Side-chain replacements in a minibinder against a glutaredoxin domain

The binder covers a loop and the start of the adjoining helix on a eukaryotic glutaredoxin domain-containing protein. This patch presents two tyrosines and a proline, bordered by lysines and other polar side chains.

Target sequence: MALAKAKDLVANDPVCVFSKSYCPYCKQVKQLLQSLGVKFKAVELDQESDGGELQAALAEWTGQRTVPNVFIGGQHIGGCDSTVAKHKEGQLVPLLQQAKAL

The 78-residue minibinder meets it with its second and third helices.

Starting design: QSVEQRILRVFRRIRRDFRRAGGRISLRAVDRFAARYSDDLLANPRLMRLYERFQRAIDDDDPRAQDRAMLAIIRALQ

In silico complex, binder last:
Amino acid sequence: MALAKAKDLVANDPVCVFSKSYCPYCKQVKQLLQSLGVKFKAVELDQESDGGELQAALAEWTGQRTVPNVFIGGQHIGGCDSTVAKHKEGQLVPLLQQAKAL
Amino acid sequence: QSVEQRILRVFRRIRRDFRRAGGRISLRAVDRFAARYSDDLLANPRLMRLYERFQRAIDDDDPRAQDRAMLAIIRALQ
């Protein structure tokens, strides 16, 4: 259930951010995407009834338990450090364009 | 007022309300705090590490760890 749901969210949303509402790194990633004009799906795991199950499924699927957990065009990007690094290296905007999120 | 003094007052209030509620954290209060102060936390690595302990204690649904983490933040800012 949770793994299938996570895969559906990732497949159906060009940019999907698994997040917690009280997490500063999650806010940093959302602010970066907003500054680029990206429409993204934010899944606030602390507000989902199955949030713990989703987080465990993401950990099993991707090897990453932590939030933010970022997917672009179905591709696992990683957390805040990975997303910011890709942007600084000029790689984030092309990925967003390929996913048709820009 | 310094940003640290404002953070200190907020955490004192969150912890006071937590204790009066029998050890139940107000996620709305934590969300409001994070909405306002996340940039300040990210700019202060020591404080951010203490806040991460608090986040983990919330994730673990562990009231004793939540209380200890709030105290550590308060003591660091006094």

All structures here are predicted, and the changes in binding are computed from them rather than measured. Each step alters the parent, meaning the best design so far, and its replacements are carried forward only where stated.

The binder is first altered by alanine in place of Asp31, in helix 2. Its predicted grip is thereby greatly tightened. The aspartate hydrogen-bonds to target Ser21 but lies near target Asp46, another negative charge. Alanine simply rests against Ser21, so relief from repulsion probably outweighs the lost bond. This variant becomes the parent.

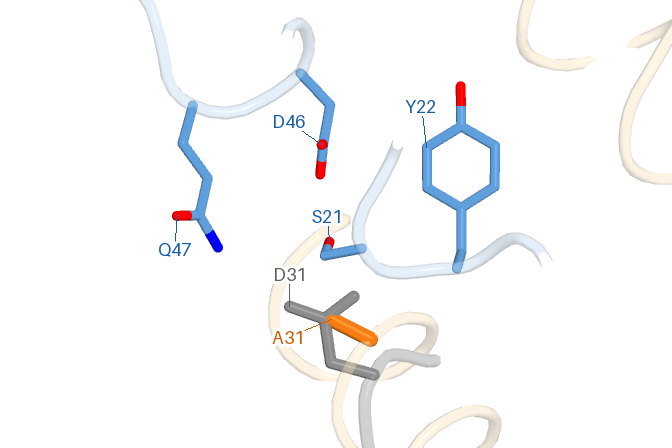
Alanine (new, orange) in place of Asp31 (old, gray), with target Ser21, Tyr22, Asp46 and Gln47 in blue. These views use one predicted model apiece and draw its polar contacts as dashes; the text follows the consensus of the predictions, so the two can differ.

With tyrosine in place of Ala31, the binder is expected to prove far inferior. The ring keeps the contact with target Ser21, reaches Tyr22 and hydrogen-bonds to Asp46, but binder Leu27 loses its hold on Tyr22. Despite the added contacts, the bulk appears to disturb the neighboring fit.

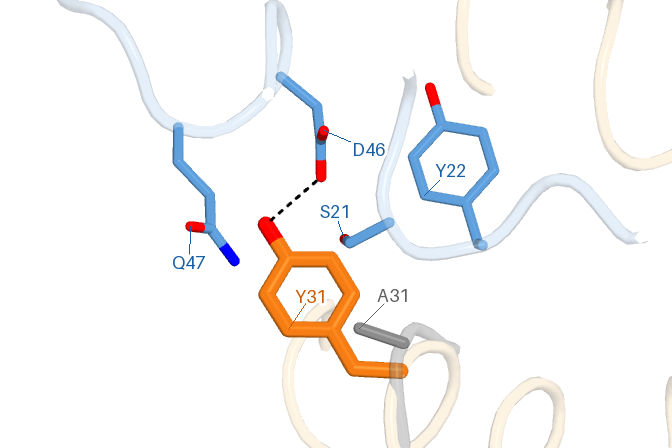
Tyrosine in place of Ala31, with target Ser21, Tyr22 and Asp46.

A variant with isoleucine in place of Val30 and glutamine in place of Ser38 is compared with the parent. Its computed binding is far worse. Both helix 2 positions keep their target partners, Tyr22 for the first and Pro24 and Lys27 for the second. However, binder Ala31 leaves target Ser21, and binder Ala35 loses its backbone hydrogen bond to Lys27, suggesting that the larger pair shifts the helix.

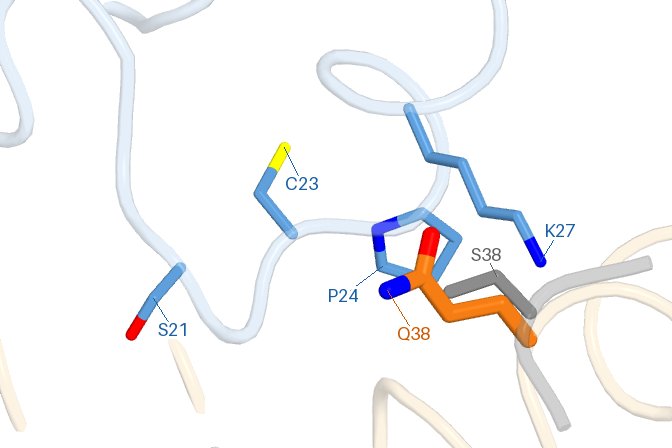
Glutamine in place of Ser38, with target Pro24 and Lys27.

The binder next takes phenylalanine in place of Ala31 and valine in place of Tyr51. Its modelled grip is greatly loosened. In the parent, Ala31 touches target Ser21, while Tyr51 in helix 3 hydrogen-bonds to the backbone of target Tyr22 and lies against Pro24. The variant cannot be placed reliably on the target, and neither replacement can be singled out.

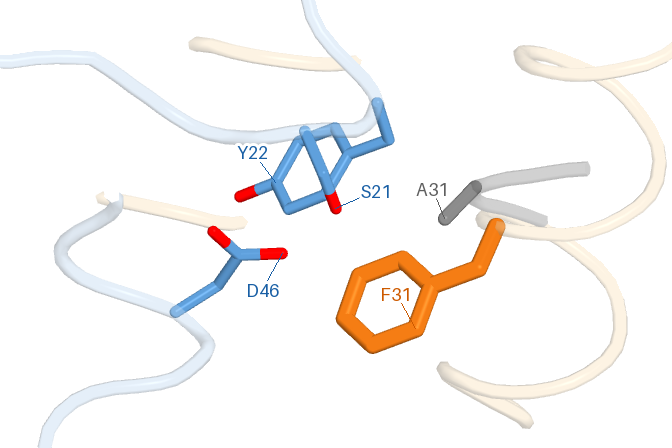
Phenylalanine in place of Ala31, with target Ser21, Tyr22 and Asp46.

With tyrosine in place of Gln55, in helix 3, the binder is predicted to be inferior. Glutamine lies against target Tyr22, and the new ring touches both Tyr22 and Pro24. The contacts alone do not explain the decline.

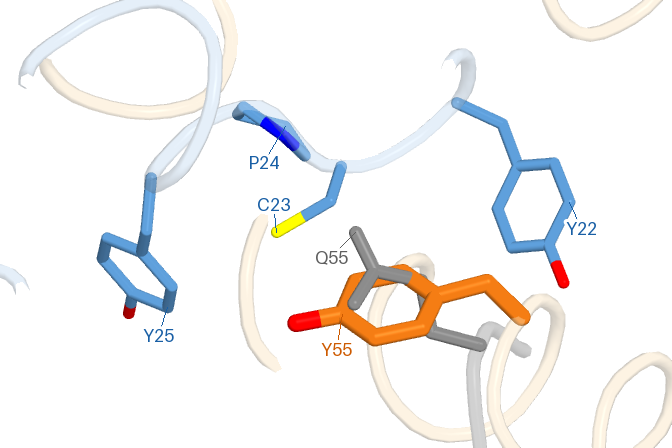
Tyrosine in place of Gln55, with target Tyr22 and Pro24.

The variant with serine in place of Ala34, in helix 2, is weighed against the parent. Its predicted binding is worse. Serine preserves alanine's contact with target Tyr22 and adds a hydrogen bond to that residue's backbone. Taking a hydroxyl out of water may cost more here than the bond repays.

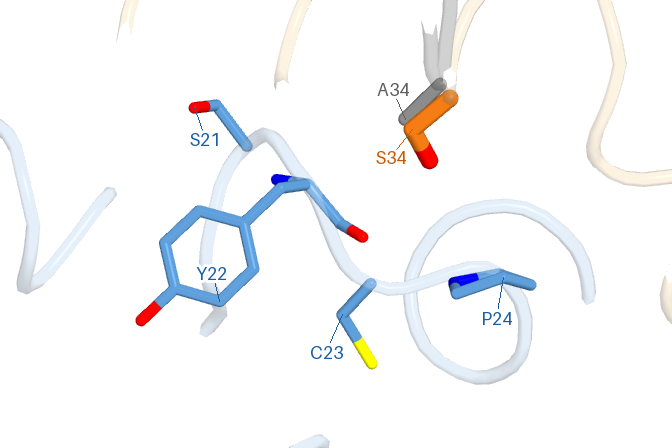
Serine in place of Ala34, with target Ser21 through Pro24.

The binder is altered by phenylalanine in place of Val30. Its computed grip is thereby loosened. Valine sits against target Tyr22, whereas phenylalanine only grazes it. The larger side chain seems unable to settle into the space that valine fills.

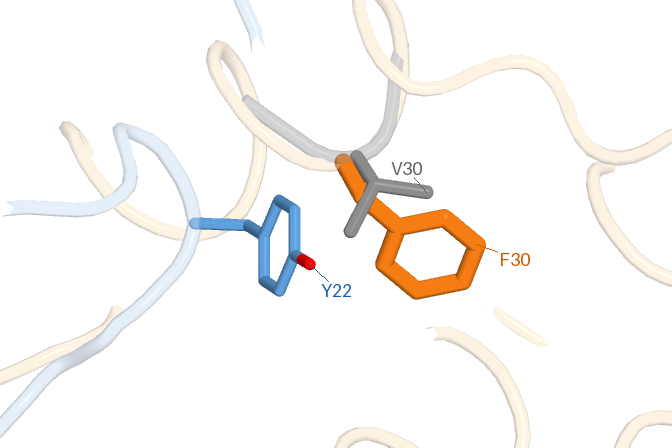
Phenylalanine in place of Val30, with target Tyr22.

With phenylalanine in place of Val30 and alanine in place of Ile58, the binder is expected to prove inferior. The original residues meet target Tyr22 from helices 2 and 3, and both replacements scarcely reach it. Shortening one side chain does not appear to make useful room for the other.

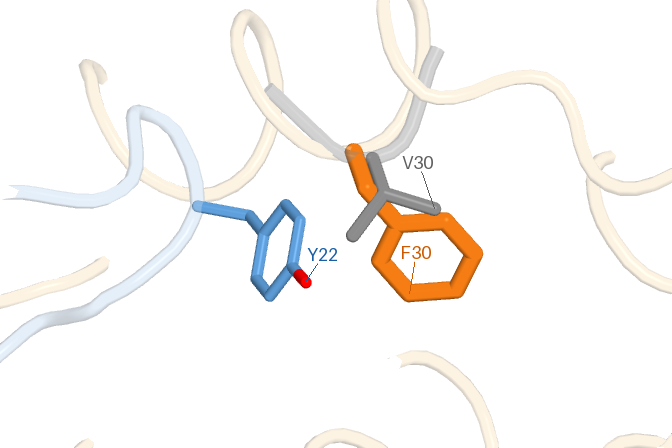
Phenylalanine in place of Val30 in the paired variant, with target Tyr22.

A variant with isoleucine in place of Ser38 and glutamine in place of Asp39 is set against the parent. Its modelled binding is far worse. In the parent, Ser38 fits against target Pro24 and Lys27, while Asp39 only brushes target Gln31. No dependable arrangement emerges for the variant, so crowding at position 38 is plausible but unproven.

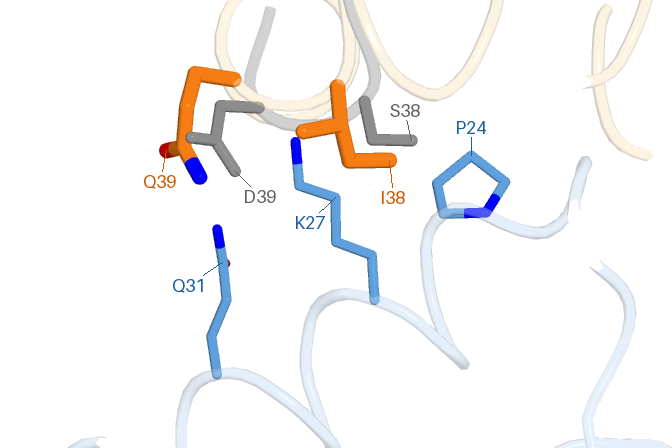
Isoleucine and glutamine in place of Ser38 and Asp39, overlaid on the parent's pose, with target Pro24, Lys27 and Gln31.

The next step puts asparagine in place of Tyr51. The binder's predicted grip is greatly loosened. Asparagine is probably too short to both reach the backbone of target Tyr22 and cover Pro24 as tyrosine does, although the variant's position is too uncertain to assign contacts. The earlier variant containing valine here fits that reading.

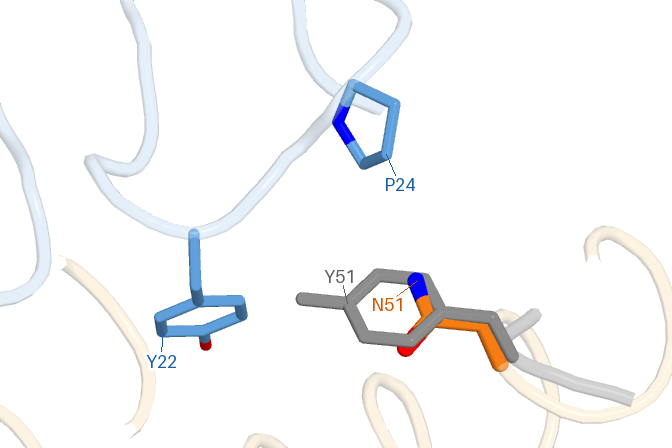
Asparagine in place of Tyr51, with target Tyr22 and Pro24.

With serine in place of Ala34 and threonine in place of Asp59, the binder is predicted to be far inferior. Serine again bonds to the backbone of target Tyr22. In helix 3, Asp59 forms a salt bridge with target Lys20 and a hydrogen bond to Tyr22, while threonine offers only a hydrogen bond to Lys20. The drop exceeds that for serine alone, suggesting that the carboxylate matters.

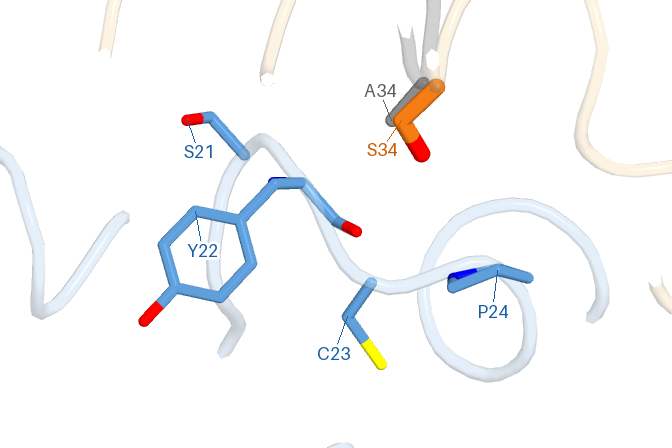
Serine in place of Ala34 in the paired variant, with target Ser21 through Pro24.

A variant with phenylalanine in place of Leu42 and isoleucine in place of Glu52 is compared with the parent. Its computed binding is better. From helix 2, phenylalanine covers target Pro24, Tyr25 and Gln28, as leucine does. From helix 3, isoleucine trades a hydrogen bond to Tyr25 for nonpolar contact, and binder Gln55 now also reaches target Cys23. Fuller hydrophobic cover around Tyr25 may explain the gain, though neither replacement is tested alone. Both pass into the new parent.

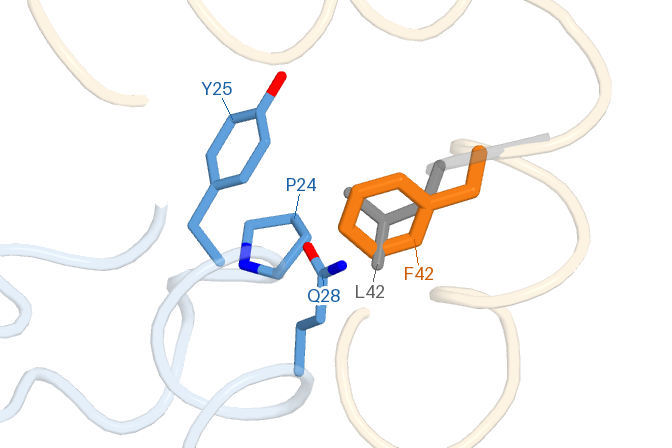
Phenylalanine in place of Leu42, with target Pro24, Tyr25 and Gln28.

The binder is altered by isoleucine in place of Val30. Its modelled grip is thereby loosened. Both side chains touch target Tyr22, so the contacts give no clear cause. Taken with the phenylalanine result, this suggests little room for anything larger than valine.

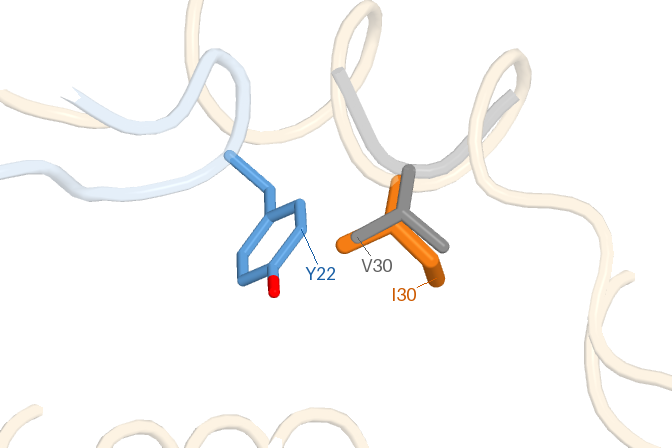
Isoleucine in place of Val30, with target Tyr22.

With glutamine in place of Asp59, the binder is expected to prove far inferior. Glutamine rests against target Tyr22 but loses both the hydrogen bond to it and the salt bridge with Lys20. As with threonine, a neutral polar group seems a poor substitute for the charge.

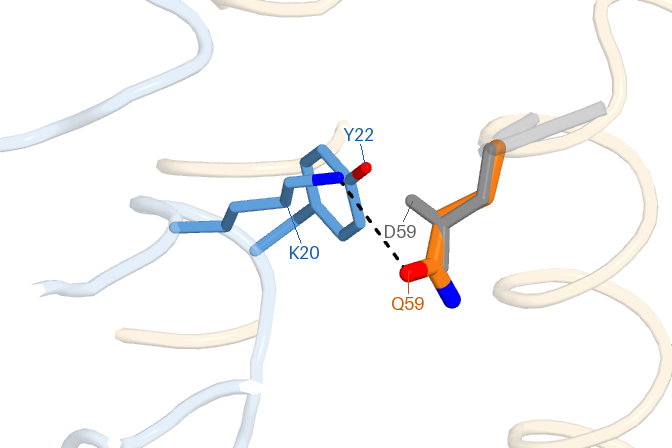
Glutamine in place of Asp59, with target Lys20 and Tyr22.

The variant with leucine in place of Ala35, in helix 2, is weighed against the parent. Its predicted binding is far worse. The backbone hydrogen bond to target Lys27 survives, leucine adds contact with that lysine, and binder Ser38 gains a hydrogen bond to it. These additions leave the loss unexplained.

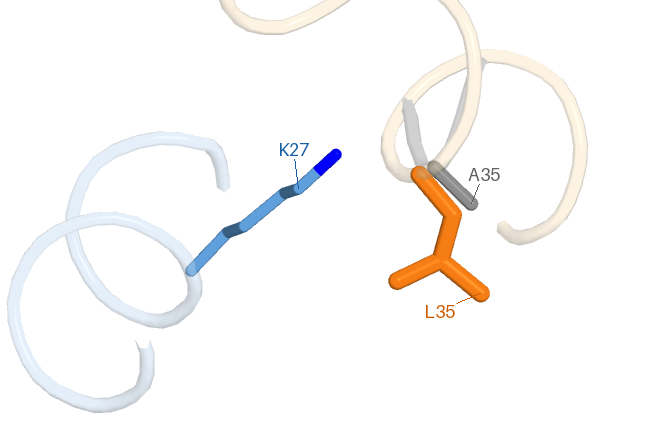
Leucine in place of Ala35, with target Lys27.

The binder takes glutamine in place of Ala31 and serine in place of Asp39. Its computed grip is loosened. Glutamine touches target Ser21 as alanine does, while serine gives up the aspartate's marginal contact with target Gln31. A preference for a small residue at binder position 31 would fit the earlier results, but this step does not isolate it.

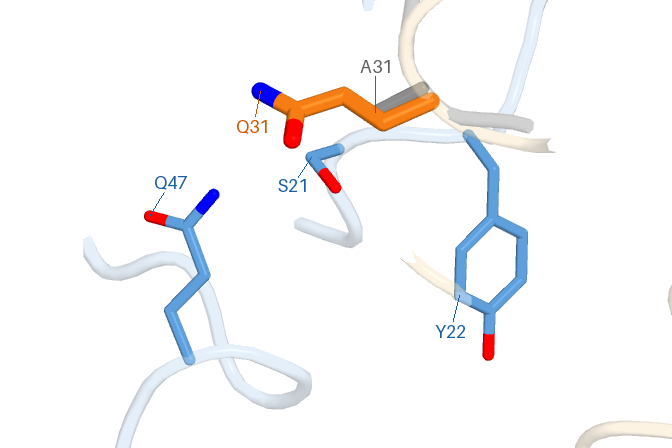
Glutamine in place of Ala31, with target Ser21, Tyr22 and Gln47.

With valine in place of Ile52 and tyrosine in place of Gln55, the binder is predicted to be inferior. The shorter valine hardly reaches target Tyr25, and tyrosine keeps target Tyr22 while exchanging Cys23 for Pro24. Tyrosine alone is unfavorable in an earlier parent, so valine's share is uncertain.

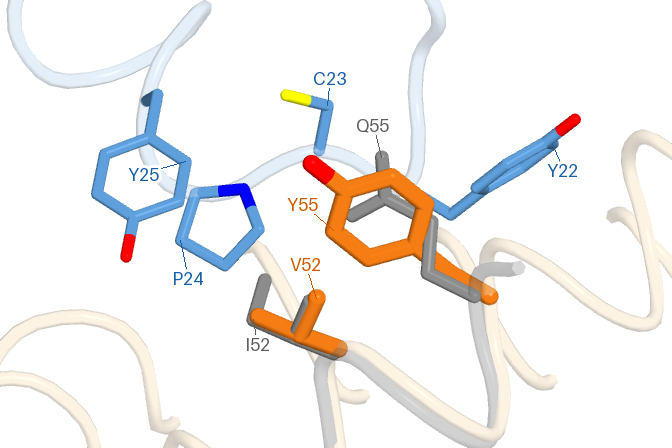
Valine and tyrosine in place of Ile52 and Gln55, with target Tyr22 through Tyr25.

The best design of the series carries alanine in place of Asp31, phenylalanine in place of Leu42 and isoleucine in place of Glu52. Its predicted binding is far better than that of the starting design, and its interface is modelled with confidence.

Final design: QSVEQRILRVFRRIRRDFRRAGGRISLRAVARFAARYSDDLFANPRLMRLYIRFQRAIDDDDPRAQDRAMLAIIRALQ

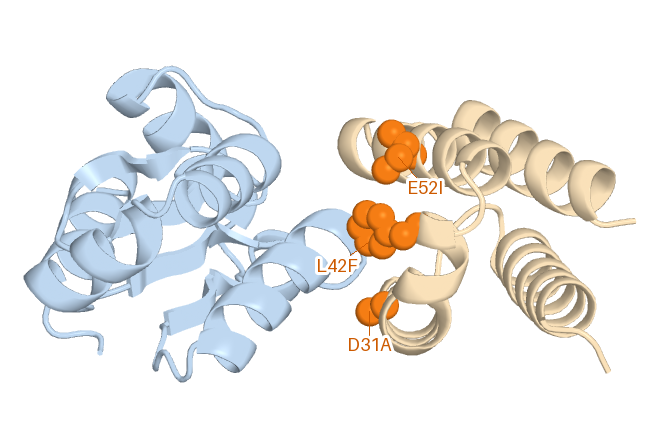
The final complex, with the target pale blue, the binder pale orange and side chains that differ from the start as orange spheres.

The predictions favor a binder that surrounds target Tyr22 with the nonpolar Leu27, Val30, Ala34 and Ile58, together with Gln55. They favor two anchors in helix 3: a tyrosine at 51 that bonds to the target backbone and covers Pro24, and an aspartate at 59 that engages target Lys20 and Tyr22. Around target Tyr25 they prefer the hydrophobic pair Phe42 and Ile52, alongside binder Met48.

Along helix 2, the predictions favor small side chains, with alanine at 31, 34 and 35 and, less certainly, serine at 38. They disfavor a negative charge near target Asp46, added bulk at 30, 31 or 35, a hydroxyl at 34, tyrosine at 55 and the loss of either anchor. On this surface, extra contacts or hydrogen bonds alone are a poor guide to predicted binding.